# Editing a nanobody against a RelE/ParE family toxin

Target, a type II toxin-antitoxin system RelE/ParE family toxin from Bacteroidota: MEIIYKKRFLKDLKSIPAKAQLAIKSVLDSLRNSDSLETANVDYLKMEGQRPGGNYYRIRIGQYRMGIEYVHPDLVVIMVAVRGGFYNAFPPK

Starting nanobody (VHH): EVQLVESGGGVVQPGGSLRLSCAASGFIFPDDPMHWVRQAPGKGPEWVSSILGDDWLILYADSVKGRFTISRDNSKNTLYLQMNSLRPEDTALYYCARTADSDVVSVKSPAYWDYSSQGTLVTVSS

Folding the sequences together gives this model.
């Protein structure tokens, strides 16, 4: 599966501890090696309360959440943050 | 103005090694994701490798994984590609590129308009 990265996500990574960065990279590897989000064996959930037609999901990675937009076969990684801060910023308005 | 100048290409036997360099100027190099793309004679461009951040998110095409290593030296504004165990099918013109002026990075889109016009030729043959 092709993954597209928002520059915000790359910036967020710089403030995340190295152990958590490895976990996030492992999730990205699983997504890249899979045909779909549903077959990637990742802890995903479609976001509630988003704009009509929204396709935003979050992936749980320990205490972190990774925000994505997913329309098969395209997956966009938007941001990553600790759980508390994540839900204040995602999904986008 | 953005300038990217590739060097280090040449003729090498199968199993050999080469190190490509890409000297960058005209932008803030440490903040930009960088890429290597190659084009074999008579074929379309093929994404080879990307480095997003320093060394924490590095991606390779399956055809080069385990043989090629991308790296960067931010103090010299230089991108590198170490190519080991070279095969005849690695023969191509190699280009470096930076992410276009956008808020996204795609590793399979060859439309990177901030690249050198020249490239550096790698030929792998007996």
């Amino acid at each position: 599966m092709e993954i597209i990265y928002k520059k915000r996500f790359l910036k967020d990574l710089k403030s995340i501890p190295a152990k958590a960065q490895l976990a996030i990279k492992s999730v990205l590897d699983s997504l890249r090696n899979s045909d779909s989000l549903e077959t990637a064996n990742v802890d995903y959930l479609k976001m509630e309360g988003q704009r009509p037609g929204g396709n935003y999901y979050r992936i749980r990675i320990g205490q972190y959440r990774m925000g994505i937009e997913y329309v098969h076969p395209d997956l966009v990684v938007i941001m990553v943050a600790v759980r508390g801060g994540f839900y204040n910023a995602f999904p986008p308005k | 103005e953005v300038q990217l100048v590739e060097s280090g290409g040449g003729v090498v036997q199968p199993g050999g090694s080469l190190r490509l360099s890409c000297a960058a100027s005209g932008f803030i190099f440490p903040d930009d994701p960088m890429h290597w793309v190659r084009q074999a004679p008579g074929k379309g461009p093929e994404w080879v490798s990307s480095i997003l951040g320093d060394d924490w998110l590095i991606l390779y095409a399956d055809s080069v994984k385990g043989r090629f290593t991308i790296s960067r030296d931010n103090s010299k504004n230089t991108l590198y590609l170490q190519m080991n165990s070279l095969r005849p099918e690695d023969t191509a013109l190699y280009y470096c590129a930076r992410t276009a002026d956008s808020d996204v990075v795609s590793v399979k889109s060859p439309a990177y308009w901030d690249y050198s016009s020249q490239g550096t030729l790698v030929t792998v043959s007996s």

The site joins the target's N-terminal strand to a neighbouring helical face. With residues numbered sequentially along each chain, binder D103 and V105 make backbone-to-backbone hydrogen bonds with target K7 and Y5, respectively. Binder L52 and L57 lie against target Y5, with L52 also reaching target L10. On the helices, binder W56 meets target L13 and Q21, and binder L59 meets target R32.

All structures and outcomes here come from computational prediction, and none is measured in an assay.

## Variant 1: V104W

V104W leaves predicted binding about the same. Tryptophan rests against target I4 and K6 just as valine does, so the much larger side chain finds no new partner. The starting design remains the running best.

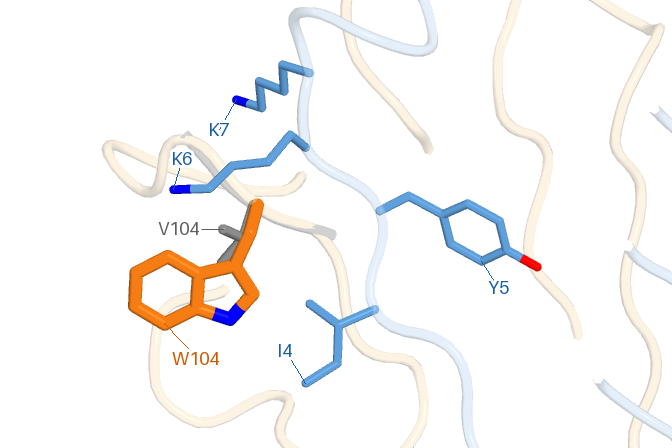
V104W beside target I4, Y5, K6 and K7, with the old side chain gray, the new one orange and target residues blue. Each close-up shows one of several predicted models, with close polar atoms joined by dashes; the discussion ignores those that don't recur across predictions.

## Variant 2: V104Y and S106Y

Together, V104Y and S106Y make a better predicted binder. Y104 keeps target I4 and K6 and extends to V76, while Y106 covers target I4, which serine only grazes. Among other shifts, binder D32 gains a salt bridge to target K7. Fuller burial of the hydrophobic strand surface may explain the gain, though the edits' shares are unresolved. Both carry forward.

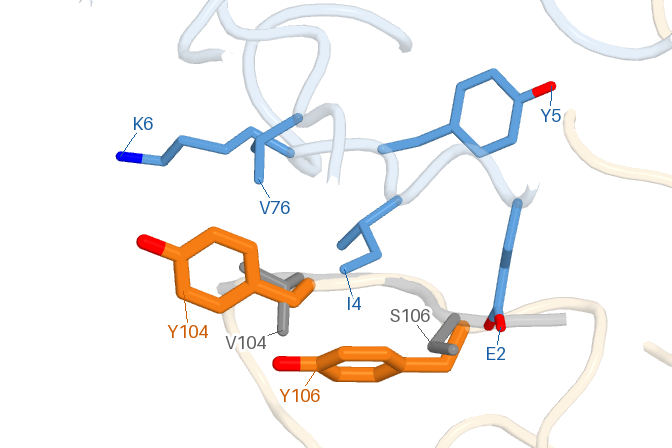
V104Y and S106Y with target E2, I4, Y5, K6 and V76.

## Variant 3: L57I, L59V and V105Y

With L57I, L59V and V105Y, the nanobody is a poorer predicted binder than the running best. Position 57 trades target L28 for Y5, and the shorter V59 nearly loses target R32. Y105 adds contact with target Y5 and L10, but binder D32 and D101 lose their polar links to target K7. These losses may outweigh the added packing. None of the edits is kept.

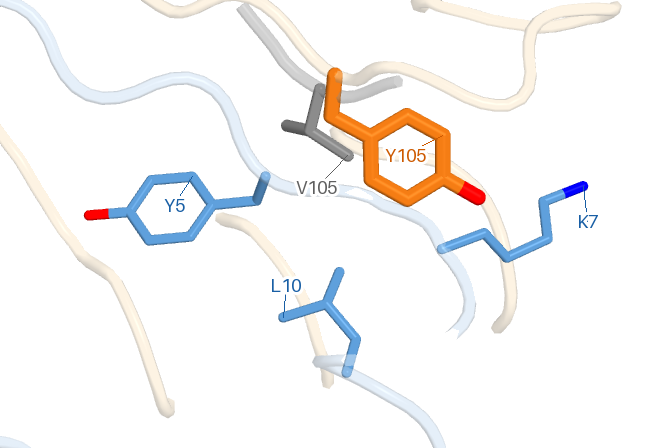
V105Y with target Y5, K7 and L10.

## Variant 4: L52D and L59I

Predicted binding weakens with L52D and L59I. Leucine 52 sits against target Y5 and L10, whereas aspartate only brushes L10, and I59 scarcely reaches target R32. The salt bridge from binder D31 to target K14 also goes. A carboxylate is plausibly ill suited to this hydrophobic patch, but either edit could be responsible. Both are dropped.

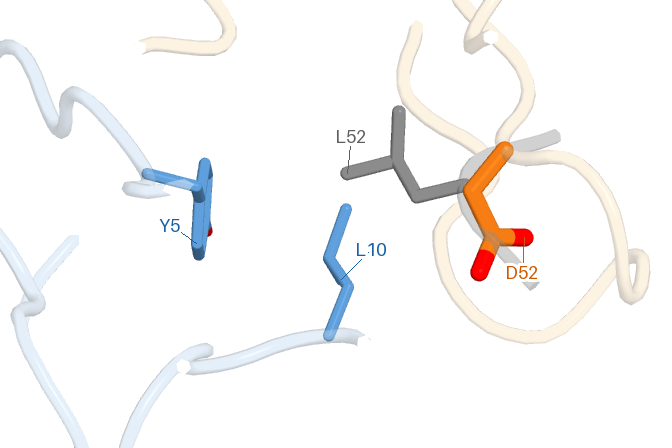
L52D with target Y5 and L10.

## Variant 5: G53I

G53I gives a comparable predicted binder. Glycine has no stable contact with the target, while isoleucine lies against target L10 and L13. The contacts do not explain why this apparently suitable packing brings no gain. The running best keeps glycine.

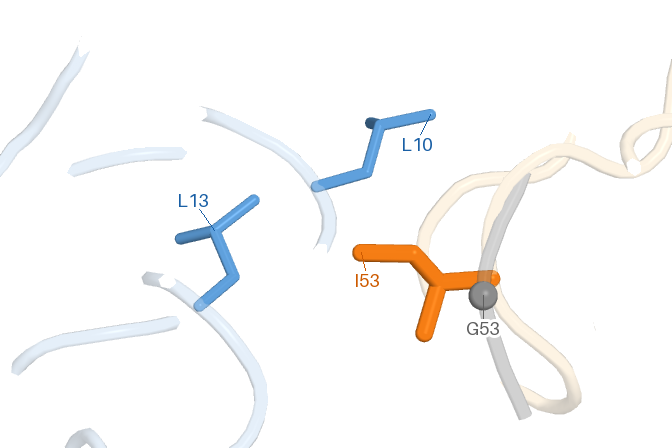
G53I with target L10 and L13.

## Variant 6: W56L

The W56L variant is a better predicted binder. Leucine retains tryptophan's contacts with target L13 and Q21, adds K14, and gains a backbone hydrogen bond to target K25. Next door, binder L57 regains target Y5. The smaller side chain may let this loop settle more snugly against the helices. W56L joins the running best.

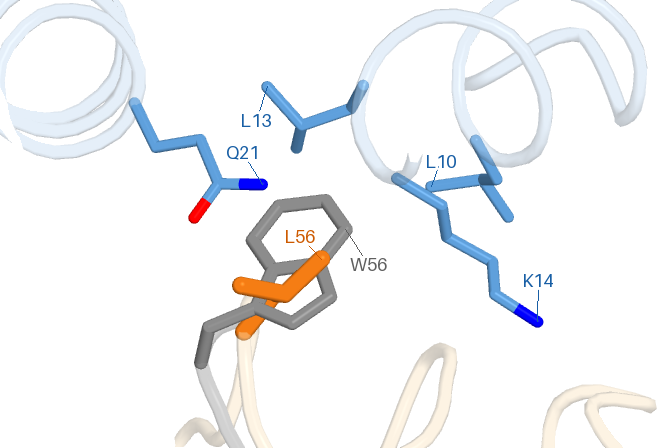
W56L with target L10, L13, K14 and Q21.

## Variant 7: Y104V and K108Y

Combining Y104V with K108Y yields a poorer predicted binder. Valine holds on to target K6 but gives up I4 and V76. At position 108, lysine lies against the acidic target E2, while tyrosine leaves it and only skims target R32. Either loss could matter, and neither edit is retained.

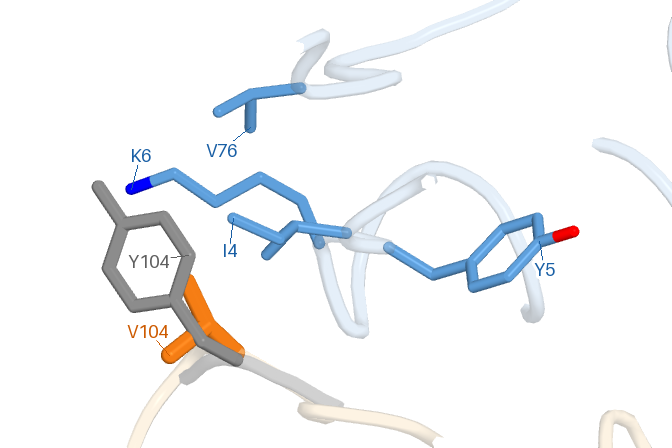
Y104V with target I4, Y5, K6 and V76.

## Variant 8: S102D and V105Y

S102D with V105Y lowers predicted binding. D102 gains a backbone hydrogen bond to target K7, and Y105 spreads over target Y5 and L10 as well as K7. However, binder D32 and D101 lose their links to that lysine, as in variant 3. The bulky ring may disturb the arrangement around it, although V105Y is not tested alone. The running best stands.

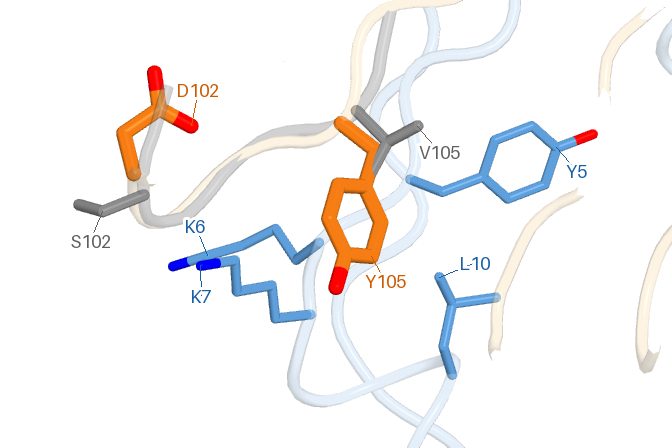
V105Y and S102D with target Y5, K6, K7 and L10.

## Variant 9: L52V and Y104D

L52V and Y104D produce a far poorer predicted binder. The complex cannot be modelled reliably, so the new contacts are unknown. In the running best, L52 covers target Y5 and L10, and Y104 covers target I4, K6 and V76. Shortening one and making the other acidic may undermine both patches at once. The pair is discarded.

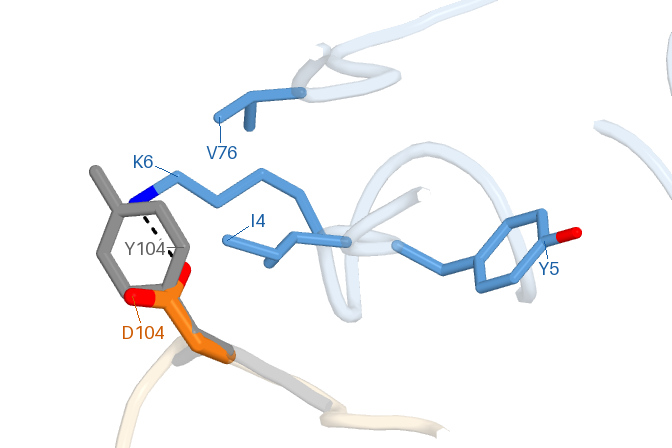
Y104D with target I4, Y5, K6 and V76.

## Variant 10: L52Q and V105Y

Predicted binding falls sharply with L52Q and V105Y. No dependable placement of the nanobody emerges, leaving only the old contacts to reason from. Glutamine puts a polar amide where leucine meets target Y5 and L10, and tyrosine adds bulk where valine meets target K7. Either may contribute, and neither carries forward.

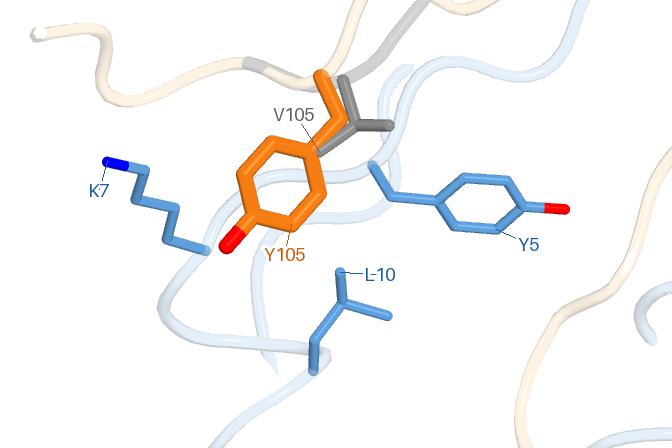
V105Y with target Y5, K7 and L10.

## Variant 11: Y104F and V105I

The variant with Y104F and V105I roughly matches the running best in predicted binding. Phenylalanine keeps target I4, K6 and V76, suggesting that this packing does not need tyrosine's hydroxyl. I105 adds packing against target Y5 and L10. Target K7 loses binder D32 and D101 but gains a backbone hydrogen bond with binder S102. Gains and losses may cancel, and the edits are set aside.

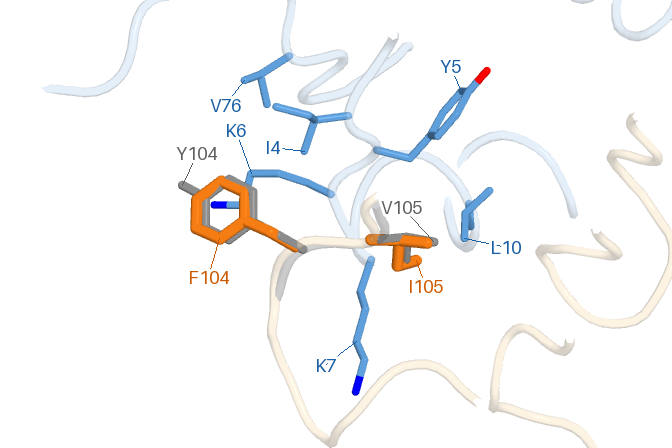
V105I and Y104F with target I4, Y5, K6, K7, L10 and V76.

## Variant 12: L56F and V107N

Introducing L56F and V107N makes a much poorer predicted binder. F56 touches target Q21 and K25 but loses leucine's contacts with target L13 and K14, along with the backbone hydrogen bond. N107 has no lasting contact, whereas valine rests on target Y5. Lost hydrophobic packing at either or both positions is a likely cause. The running best is unchanged.

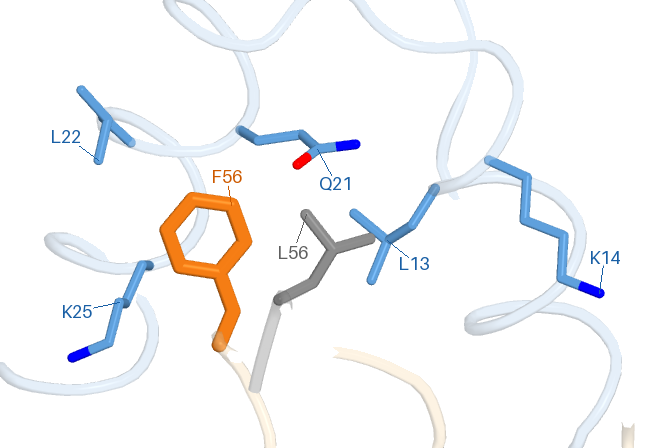
L56F with target L13, K14, Q21, L22 and K25.

## Variant 13: G53I and S109D

G53I paired with S109D gives a better predicted binder. Unlike glycine, I53 lies against target L10, L13 and K14, taking over the last from binder L56. Neither serine nor aspartate at 109 has a steady target partner, but neighbouring binder K108 now forms a salt bridge with target E2. Since G53I alone is neutral in variant 5, the gain could reflect S109D, the presence of L56, or the combination. Both edits are kept.

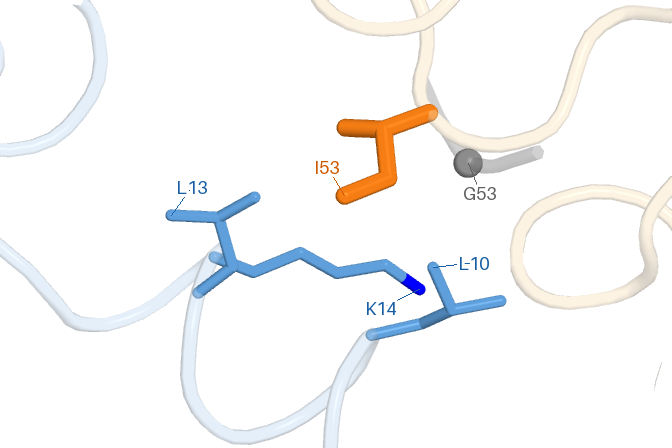
G53I with target L10, L13 and K14.

## Variant 14: D31P, T99N and V107I

Predicted binding improves with D31P, T99N and V107I. Proline replaces a salt bridge to target K14 with packing, N99 largely withdraws from target K7, and I107 keeps valine's contact with target Y5. Target K7 loses its salt bridge to binder D32 but is also no longer close to the like-charged binder R98. Reduced repulsion or a stiffer loop might help, though the contacts give no clear explanation. All three edits enter the running best.

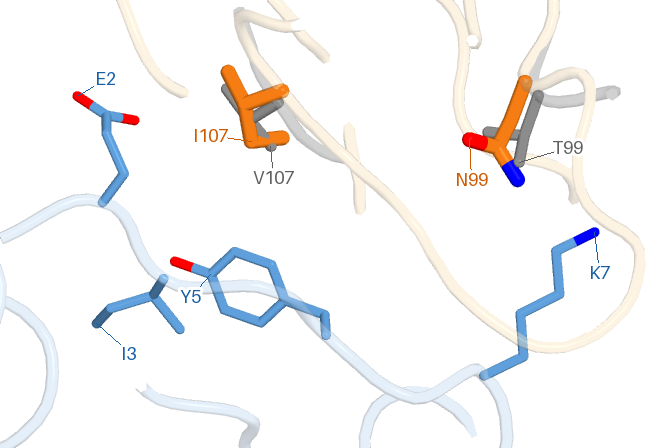
V107I and T99N with target E2, I3, Y5 and K7.

## Variant 15: N99D and Y104E

N99D and Y104E result in a far poorer predicted binder. D99 forms a salt bridge with target K7, and binder E104 and D103 each form one with target K6. Glutamate still touches target I4 but loses V76. Charge pairs, which must compete with water, may be a poor exchange for the ring's packing, although N99D could share the blame. Both edits are dropped.

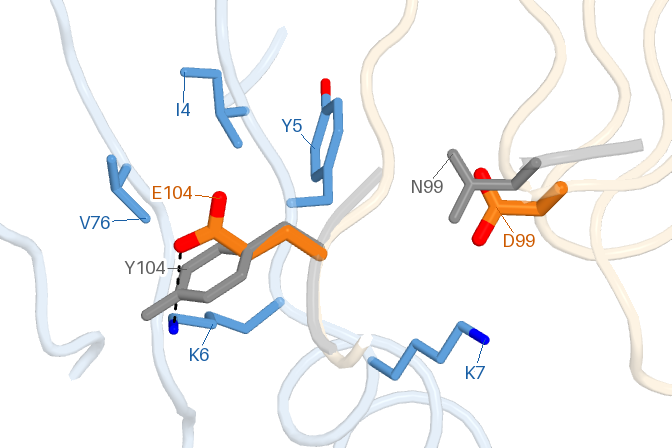
Y104E and N99D with target I4, Y5, K6, K7 and V76.

## Variant 16: Y104V

On its own, Y104V makes a poorer predicted binder. Valine keeps target K6 and loses I4 and V76. Salt bridges from binder D32 to target K7 and from binder D103 to target K6 return without making up the difference. This single edit isolates the value of tyrosine, probably its reach across the strands. Y104 stays.

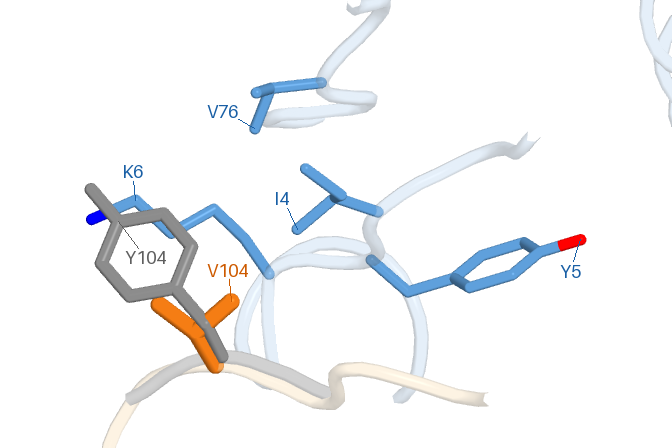
Y104V with target I4, Y5, K6 and V76.

## Variant 17: D103E

D103E makes little difference to predicted binding. Glutamate preserves the backbone hydrogen bond with target K7 and adds packing and a salt bridge with target K6. The cost of ordering a longer, charged side chain may offset these contacts. The running best keeps D103.

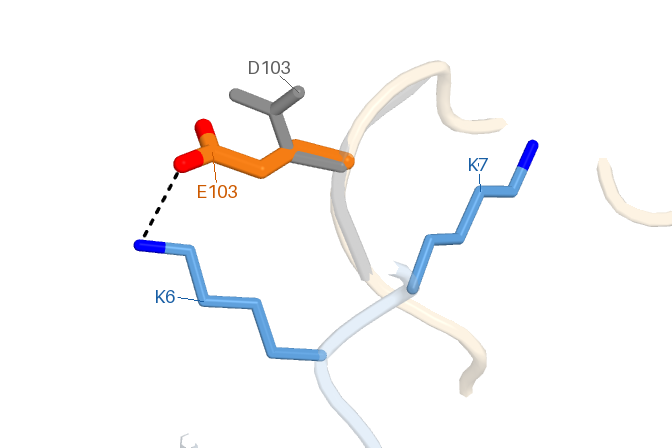
D103E with target K6 and K7.

## The final design

The overall best is variant 14, which carries D31P, G53I, W56L, T99N, V104Y, S106Y, V107I and S109D. It is a far better predicted binder than the starting nanobody, and its interface is modelled with confidence.

Final sequence: EVQLVESGGGVVQPGGSLRLSCAASGFIFPPDPMHWVRQAPGKGPEWVSSILIDDLLILYADSVKGRFTISRDNSKNTLYLQMNSLRPEDTALYYCARNADSDYVYIKDPAYWDYSSQGTLVTVSS

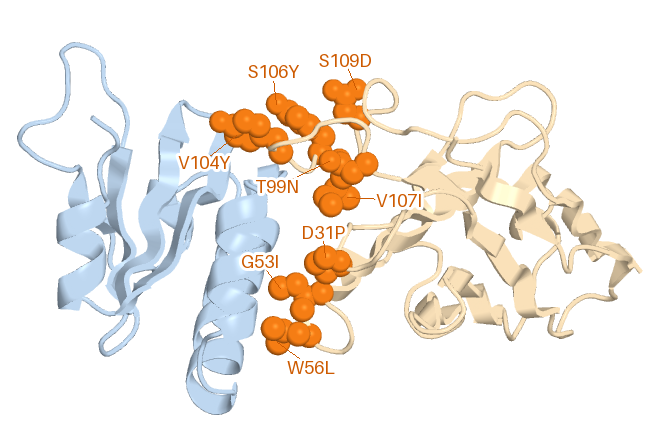
The whole final complex, with the target pale blue, the binder pale orange and side chains that differ from the start as orange spheres.

## What this target wants from a binder

Along the target's strand, the predictions favor backbone pairing flanked by hydrophobic cover. Binder D103 and V105 supply the hydrogen bonds to target K7 and Y5. Position 104 does best with a ring that reaches target I4, K6 and V76: tyrosine beats valine, phenylalanine appears tolerated, and tryptophan offers no gain over valine. Binder Y106 covers target I4, binder I107 covers target Y5, and binder K108 pairs with target E2, though none of these is tested alone.

Toward the helical face, the predictions favor aliphatic side chains. Leucine beats tryptophan at binder position 56, and binder L52, I53 and L57 together cover target Y5, L10, L13, K14 and L28. Binder P31 and L59 rest against target K14 and R32, respectively.

The changes to avoid are valine or an acid at 104 and, on the evidence of combined edits, shorter or polar residues at 52, tyrosine at 105, and L56F with V107N. The acids at 104 are likewise seen only in combination. Added salt bridges to target K6 and K7 do not reliably improve predicted binding, so the predictions give little reason to trade hydrophobic packing for them.